Client: The target is an EF-hand domain-containing protein from Pentapetalae, possibly just one domain of it: MPIYEHNKVIIDQPLSEEQLKGIFKKHDKNGDGRLSRKELKKAFEELGAWIPDWRAWRGLSNADANGDGFISEEEMNSLVLYAMRFGYTVK

The starting design is a minibinder of 77 residues: SPEDEFYITLVQLLNEFIDMAIAVIEFSQRMVAEGREPRLHRLLIRINRIIKRTLQMMVRMGNRRIRELREEIARNQ

Backbone model:
Amino acid sequence: MPIYEHNKVIIDQPLSEEQLKGIFKKHDKNGDGRLSRKELKKAFEELGAWIPDWRAWRGLSNADANGDGFISEEEMNSLVLYAMRFGYTVK
Amino acid sequence: SPEDEFYITLVQLLNEFIDMAIAVIEFSQRMVAEGREPRLHRLLIRINRIIKRTLQMMVRMGNRRIRELREEIARNQ
């Protein structure tokens, strides 16, 4: 029997663009508007990535347009689009 | 349902391997552009394109199975 909430089947839903962005911004510990590889690793650990350090490196490769090793505010949308490919879900 | 969770997890894992194949393709494309072992890296690109396409087909099949399971549950309500 599937689980229902208000006459609908409750099904794991992928995190929205806004939910993913919020998780990445939460890990900007110094608040400088940039994410380091270590901060990305911790964000992907929270998301449940299988190999968070690998995912962080790949996230940088896909979103770090200027190659400085950080995800800037301008690059955040690219990082979120990359992360959406993996189907992380609401827990 | 446990069957949904299995196929959802399988698709997530397949997407991890698809990204690994993409990473090898990108690395090998750079090596070819730099003239570094171009015959080897053209072969790696070819192999990883096949791997990527095969895994993408498996993702499509997995997503179809998830849809079928959800439809089956709905019919049995």

What does the site look like?

Consultant: The target's helices contribute Asp12, Trp54, Arg55, Arg58, Tyr82, Arg85 and Phe86. Its loops add Gln13, Pro14, Gly48, Ala49, Trp50, Ile51, Gly87, Tyr88 and Thr89. All the structures and outcomes we discuss are computed predictions, plausible but not verified by measurement.

Client: What does N15I do, in the binder's first helix?

Consultant: It is predicted to weaken binding. A hydrogen-bonding amide becomes a branched hydrocarbon, but neither the start nor this mutant can be placed reliably on the target, so contacts offer no explanation.

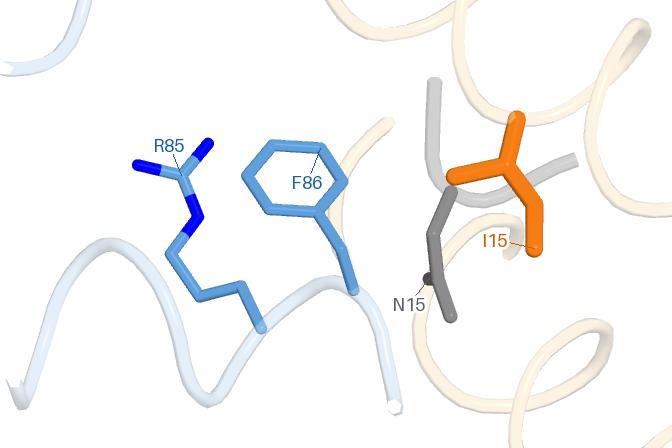
The N15I change near target Arg85 and Phe86, with the old side chain in gray, the new one in orange and target residues in blue. These views use one predicted model apiece and draw its polar contacts as dashes; a bond that most other predictions lack is treated as absent in the text.

Client: And Q12Y/D19W, on the same helix?

Consultant: That mutant comes out behind the start in the prediction. Large aromatic rings replace an amide and an acid. Its position on the target is uncertain, and the effects of the two changes can't be separated.

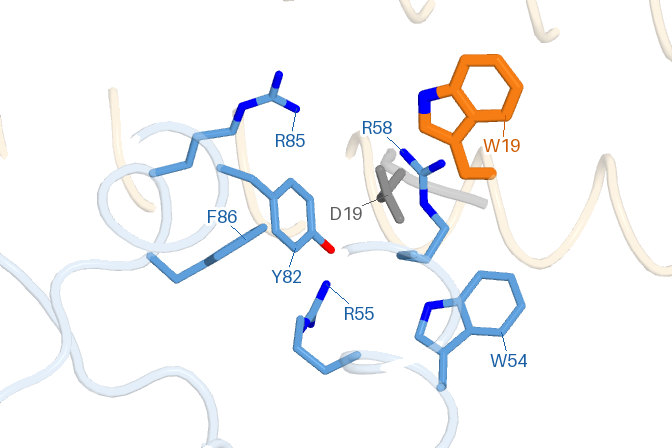
The D19W change with target Trp54, Arg55, Arg58, Tyr82, Arg85 and Phe86.

Client: How about A23V, a turn further along?

Consultant: Predicted affinity decreases. Valine is bulkier than alanine and generally less suited to a helix. Either property might matter, though there is no dependable interface to check.

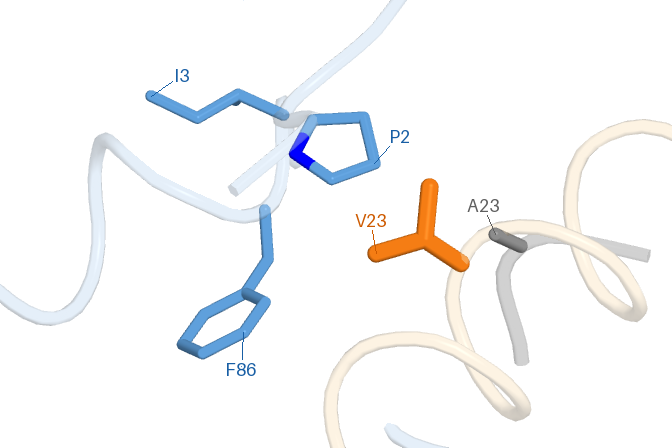
The A23V change with target Pro2, Ile3 and Phe86, the old binder laid onto the new pose.

Client: What about D19V/R70W?

Consultant: It is expected to be a weaker binder than the start. The first helix loses an acid and the second a positive charge, both to hydrophobic residues. The complex remains poorly defined, leaving the cause open.

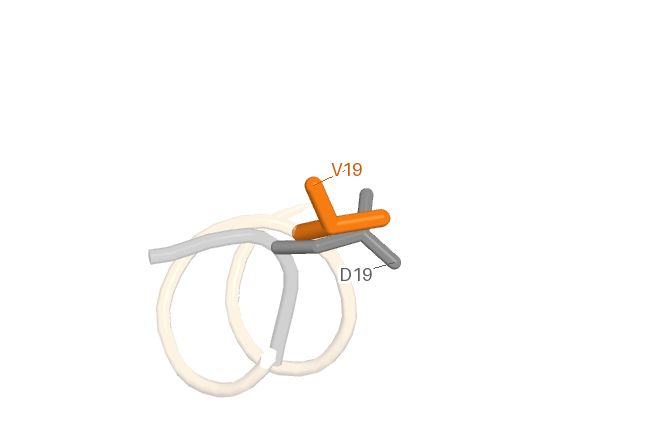
The D19V change, with the old binder laid onto the new pose and no target residue near enough to draw.

Client: And T9M/D19V?

Consultant: This pair is also predicted to be damaging. Both changes make the first helix greasier without giving it a definite place on the target. The start remains the running best.

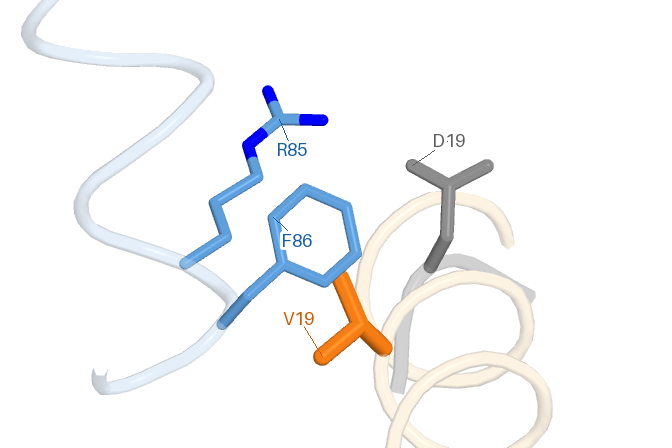
The D19V change with target Arg85 and Phe86, the old binder superimposed on the new pose.

Client: What happens with T9L/L13R, both in the first helix?

Consultant: Predicted affinity increases greatly, and this becomes the running best. The binder now has a well-defined placement, with its Arg13 lying against target Trp50, while its Leu9 makes no lasting contact. Arginine can rest its flat, positively charged end on an aromatic ring, which may suit Trp50 better than leucine does. This mutant alone can't divide the credit, and both changes carry forward.

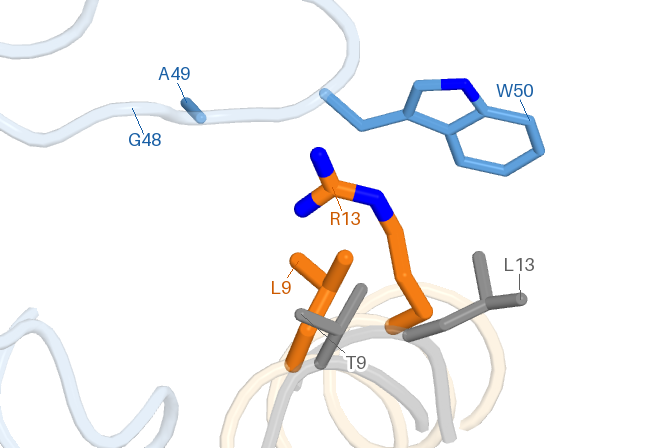
The L13R and T9L changes with target Gly48, Ala49 and Trp50.

Client: From there, what does R13M do?

Consultant: It is predicted to weaken binding sharply. Without the binder's Arg13 against target Trp50, the placement becomes uncertain again, even though binder Leu9 remains. Methionine is also long and flexible, so I infer that arginine's charged, hydrogen-bonding end is what counts.

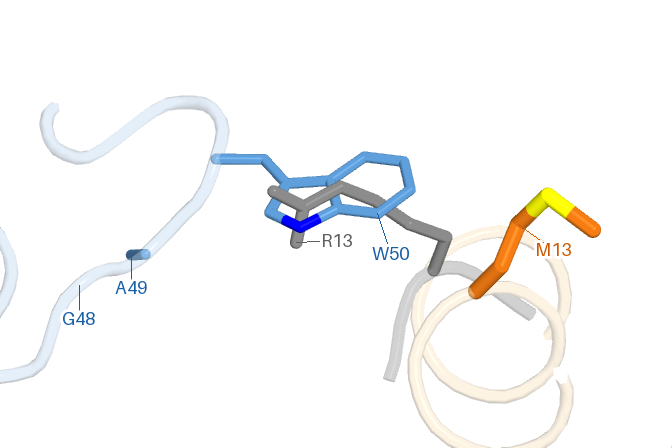
The R13M change with target Gly48, Ala49 and Trp50.

Client: What if two acids in the first helix are shortened, with E5D/E26D?

Consultant: That is predicted to be tolerated, with about the same result, so the running best stays. Binder position 5 sits near the like charge of target Asp12 either way. Binder Glu26 forms a salt bridge with target Arg58, whereas Asp26 has no consistent partner. That particular bridge seems dispensable, at least when the negative charge is kept.

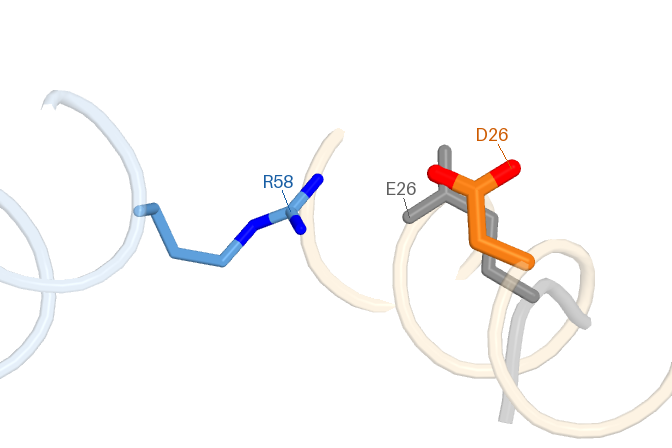
The E26D change with target Arg58.

Client: And I22V?

Consultant: It comes out roughly level in the prediction and isn't kept. In the first helix, Ile22 only grazes target Arg58 and Arg85, and Val22 just brushes Arg58. The binder shifts, bringing its Ile8 against target Asp12. Losing one carbon probably costs little at such a marginal contact.

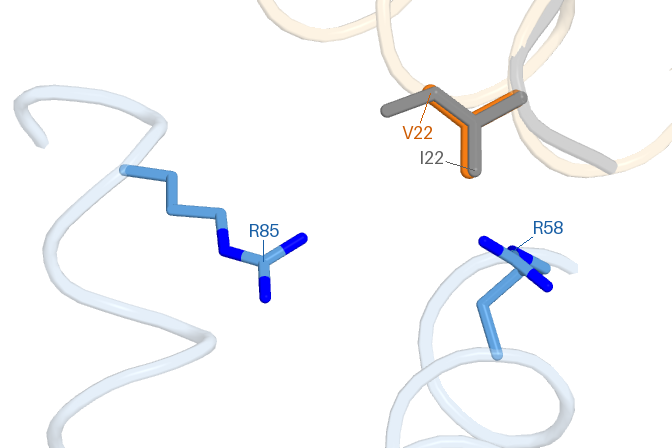
The I22V change with target Arg58 and Arg85.

Client: How does R13T/N15V fare?

Consultant: It is expected to be a much weaker binder. Thr13 loses the contact that the binder's Arg13 makes with target Trp50. Binder Asn15 hydrogen-bonds to the backbone of target Arg85 and rests against Arg85 and Phe86, whereas Val15 meets target Arg58 in a shifted arrangement. Binder Glu16 gains salt bridges to target Arg58 and Arg85, and binder Leu55 reaches target Trp54. These gains apparently don't repay the losses, though either change could be responsible.

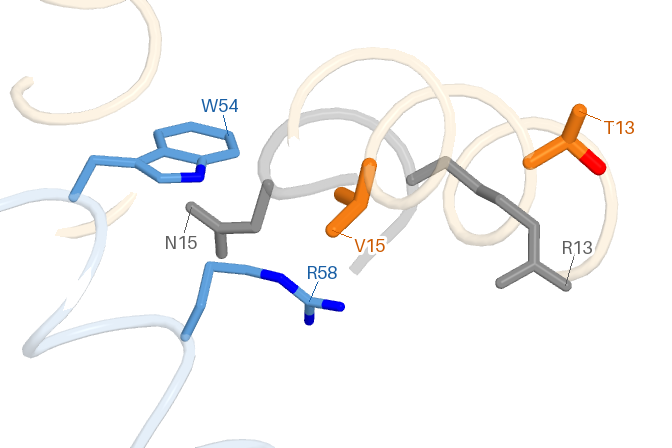
The N15V and R13T changes with target Trp54 and Arg58, the old binder laid onto the new pose.

Client: What about E16I?

Consultant: Predicted affinity decreases. Glu16, midway along the binder's first helix, hydrogen-bonds to the backbone of target Trp50, lies against Trp50 and Phe86, and forms a salt bridge with Arg55. With Ile16, the binder moves and that side chain merely skims target Arg58. Despite its aromatic neighbors, this position seems to need polar interactions that isoleucine cannot supply.

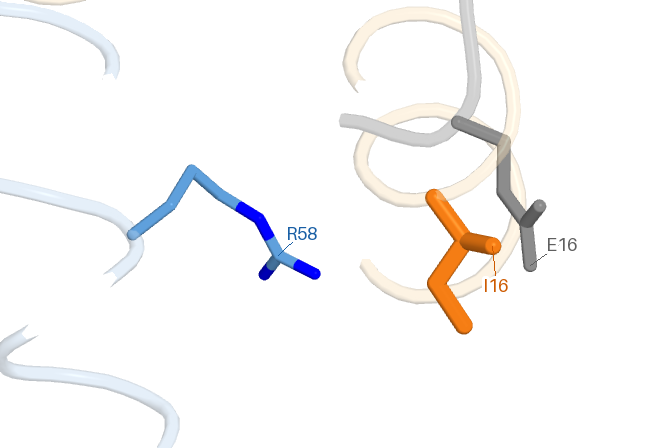
The E16I change with target Arg58, the old binder superimposed on the new pose.

Client: And reversing a charge with E26R?

Consultant: The reversal is predicted to be damaging. The salt bridge from binder Glu26 to target Arg58 gives way to two positive charges close together, so repulsion is a likely cause. The binder shifts and its Ile8 meets target Asp12, evidently without making up the difference.

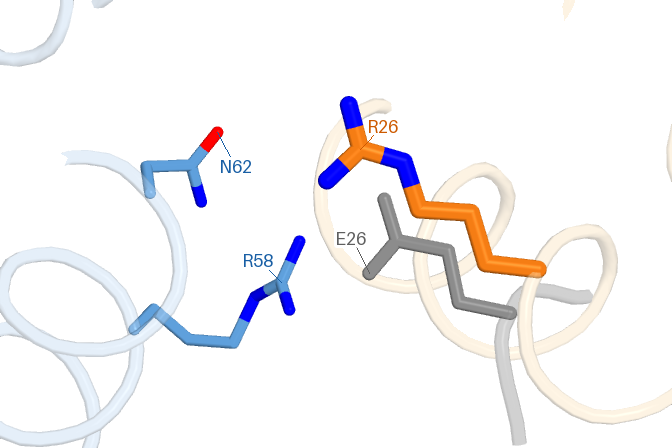
The E26R change with target Arg58 and Asn62.

Client: What does D19T do?

Consultant: It falls far behind the running best in the prediction. Binder Asp19 forms salt bridges with target Arg55, Arg58 and Arg85, hydrogen-bonds to Tyr82, and nestles against Tyr82 and Phe86. With threonine, no reliable arrangement emerges. A neutral hydroxyl presumably cannot replace a negative charge amid clustered arginines. The earlier mutants carrying Trp19 or Val19 fit that reading, although each has another change.

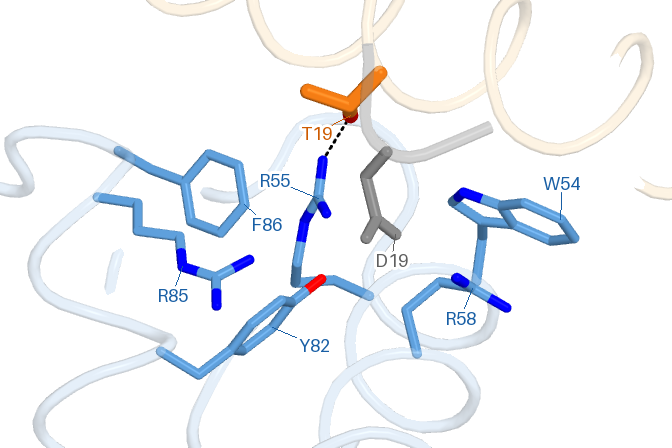
The D19T change with target Trp54, Arg55, Arg58, Tyr82, Arg85 and Phe86.

Client: How about N15D/E26A?

Consultant: Predicted affinity drops steeply, and the binder's placement becomes unclear. Aspartate lacks the amide hydrogens with which binder Asn15 can bond to the backbone of target Arg85, and alanine cannot make binder Glu26's salt bridge to target Arg58. Both losses may contribute, in unknown shares.

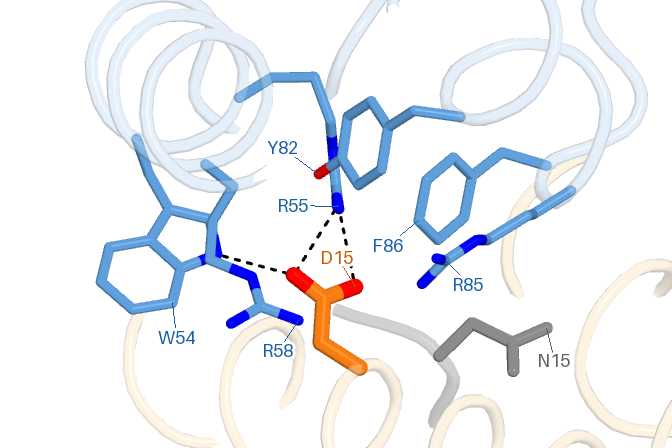
The N15D change with target Trp54, Arg55, Arg58, Tyr82, Arg85 and Phe86.

Client: And F17L, in the first helix?

Consultant: It is predicted to be very damaging. Binder Phe17 rests against target Trp50, while the leucine mutant has no settled position on the target. Hydrophobicity alone seems insufficient here. Perhaps leucine's short, forked side chain cannot meet the ring in the same way.

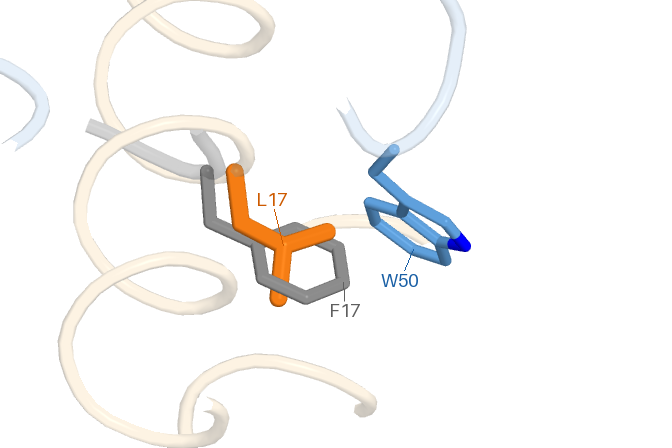
The F17L change with target Trp50.

Client: What about D4L, near the beginning of that helix?

Consultant: This change is predicted to strengthen binding, and it joins the running best. Binder Asp4 has no regular partner, but Leu4 lies against target Asp12. The binder adjusts so that its Ile8 also touches that aspartate, and its Arg70, in the second helix, forms a salt bridge with it. Removing a negative charge may ease the approach to the target's acid, and the added packing may help too.

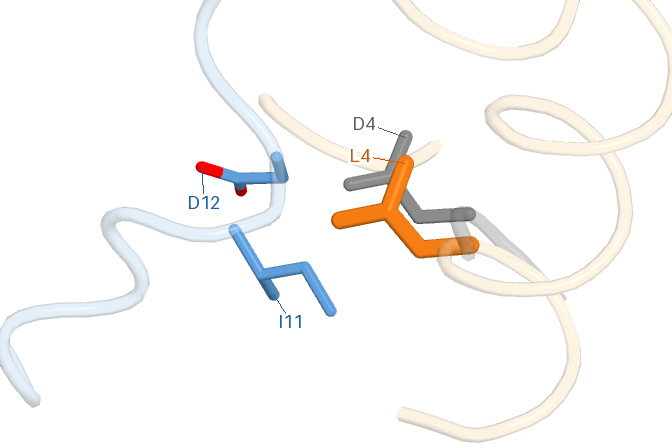
The D4L change with target Ile11 and Asp12.

Client: With that in place, what does E26M do?

Consultant: The mutant is expected to be a weaker binder. Met26 finds no lasting contact to replace the salt bridge to target Arg58. Binder Met20 also loses its contact with target Trp54, and binder Arg70 its bridge to target Asp12. Taken with the aspartate and arginine mutants, this suggests that negative charge at position 26 matters more than one specific bridge.

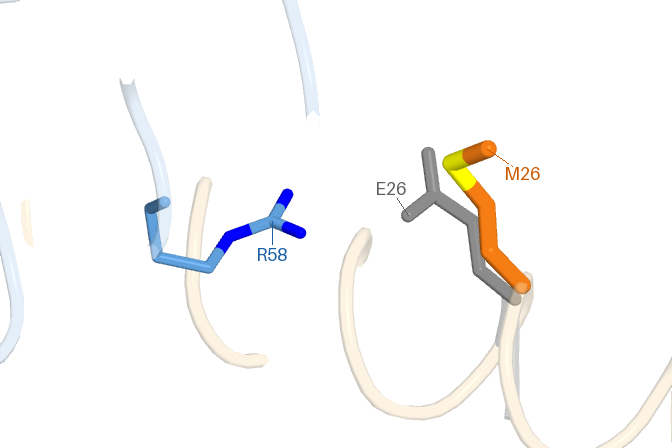
The E26M change with target Arg58.

Client: And F17M?

Consultant: It comes out ahead in the prediction and becomes the running best. Binder Met17 lies against target Trp50, as Phe17 does, while the salt bridge from binder Arg70 to target Asp12 disappears. The contacts alone don't explain the gain. Possibly the flexible, unbranched methionine fits the ring better than rigid phenylalanine, with a reach that leucine lacks.

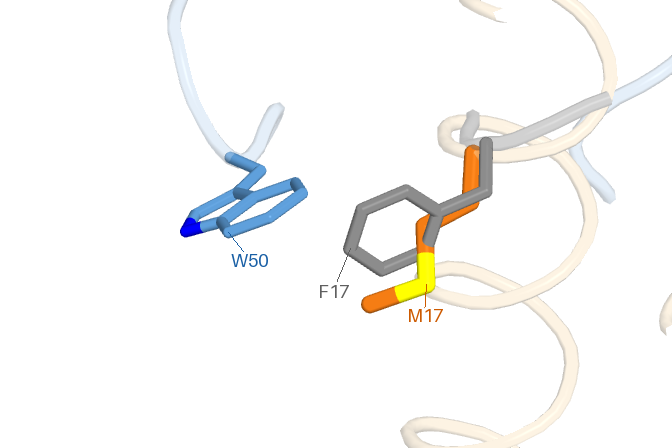
The F17M change with target Trp50.

Client: Which design is best overall?

Consultant: The one carrying D4L/T9L/L13R/F17M. It has a well-defined modelled interface and is expected to bind far more strongly than the start. Its sequence is: SPELEFYILLVQRLNEMIDMAIAVIEFSQRMVAEGREPRLHRLLIRINRIIKRTLQMMVRMGNRRIRELREEIARNQ

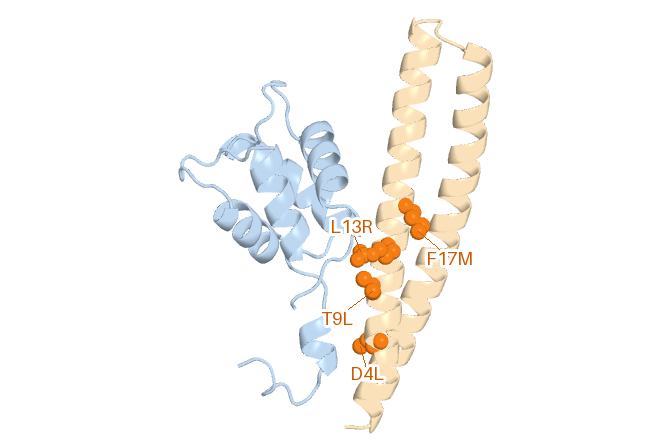
The whole final complex, with the target in pale blue, the binder in pale orange and the side chains that differ from the start as orange spheres.

Client: So what does this target want from a binder?

Consultant: The predictions favor a helix that serves both the target's Trp50 and its arginine cluster. Against Trp50, they favor arginine at binder position 13, which in the final design also hydrogen-bonds to the backbone of target Gly48, and methionine at 17, with phenylalanine second. Binder Met20 adds packing against target Trp50 and Trp54.

Facing the arginines, they favor acids: binder Asp19 among target Arg55, Arg58 and Arg85, binder Glu16 reaching target Arg55, Tyr88 and the Trp50 backbone, and glutamate or aspartate at 26. The binder's amides, Gln12 and Asn15, bond to the target backbone at Gly87 and Arg85 respectively, and its small Ala23 sits against target Arg58.

Near target Asp12, leucine is favored over aspartate at binder position 4, although in the final design it is binder Ile8 that packs there and binder Arg70 that bonds to the backbone. Shortening the side chains at binder positions 5 and 22 appears tolerated.

The predictions argue against removing the binder's acids at 16, 19 or 26, replacing its Arg13 or Asn15, and putting leucine at 17 or valine at 23. Aromatic as this site is, they favor keeping its charge pairs and backbone hydrogen bonds over trading them for hydrophobic bulk.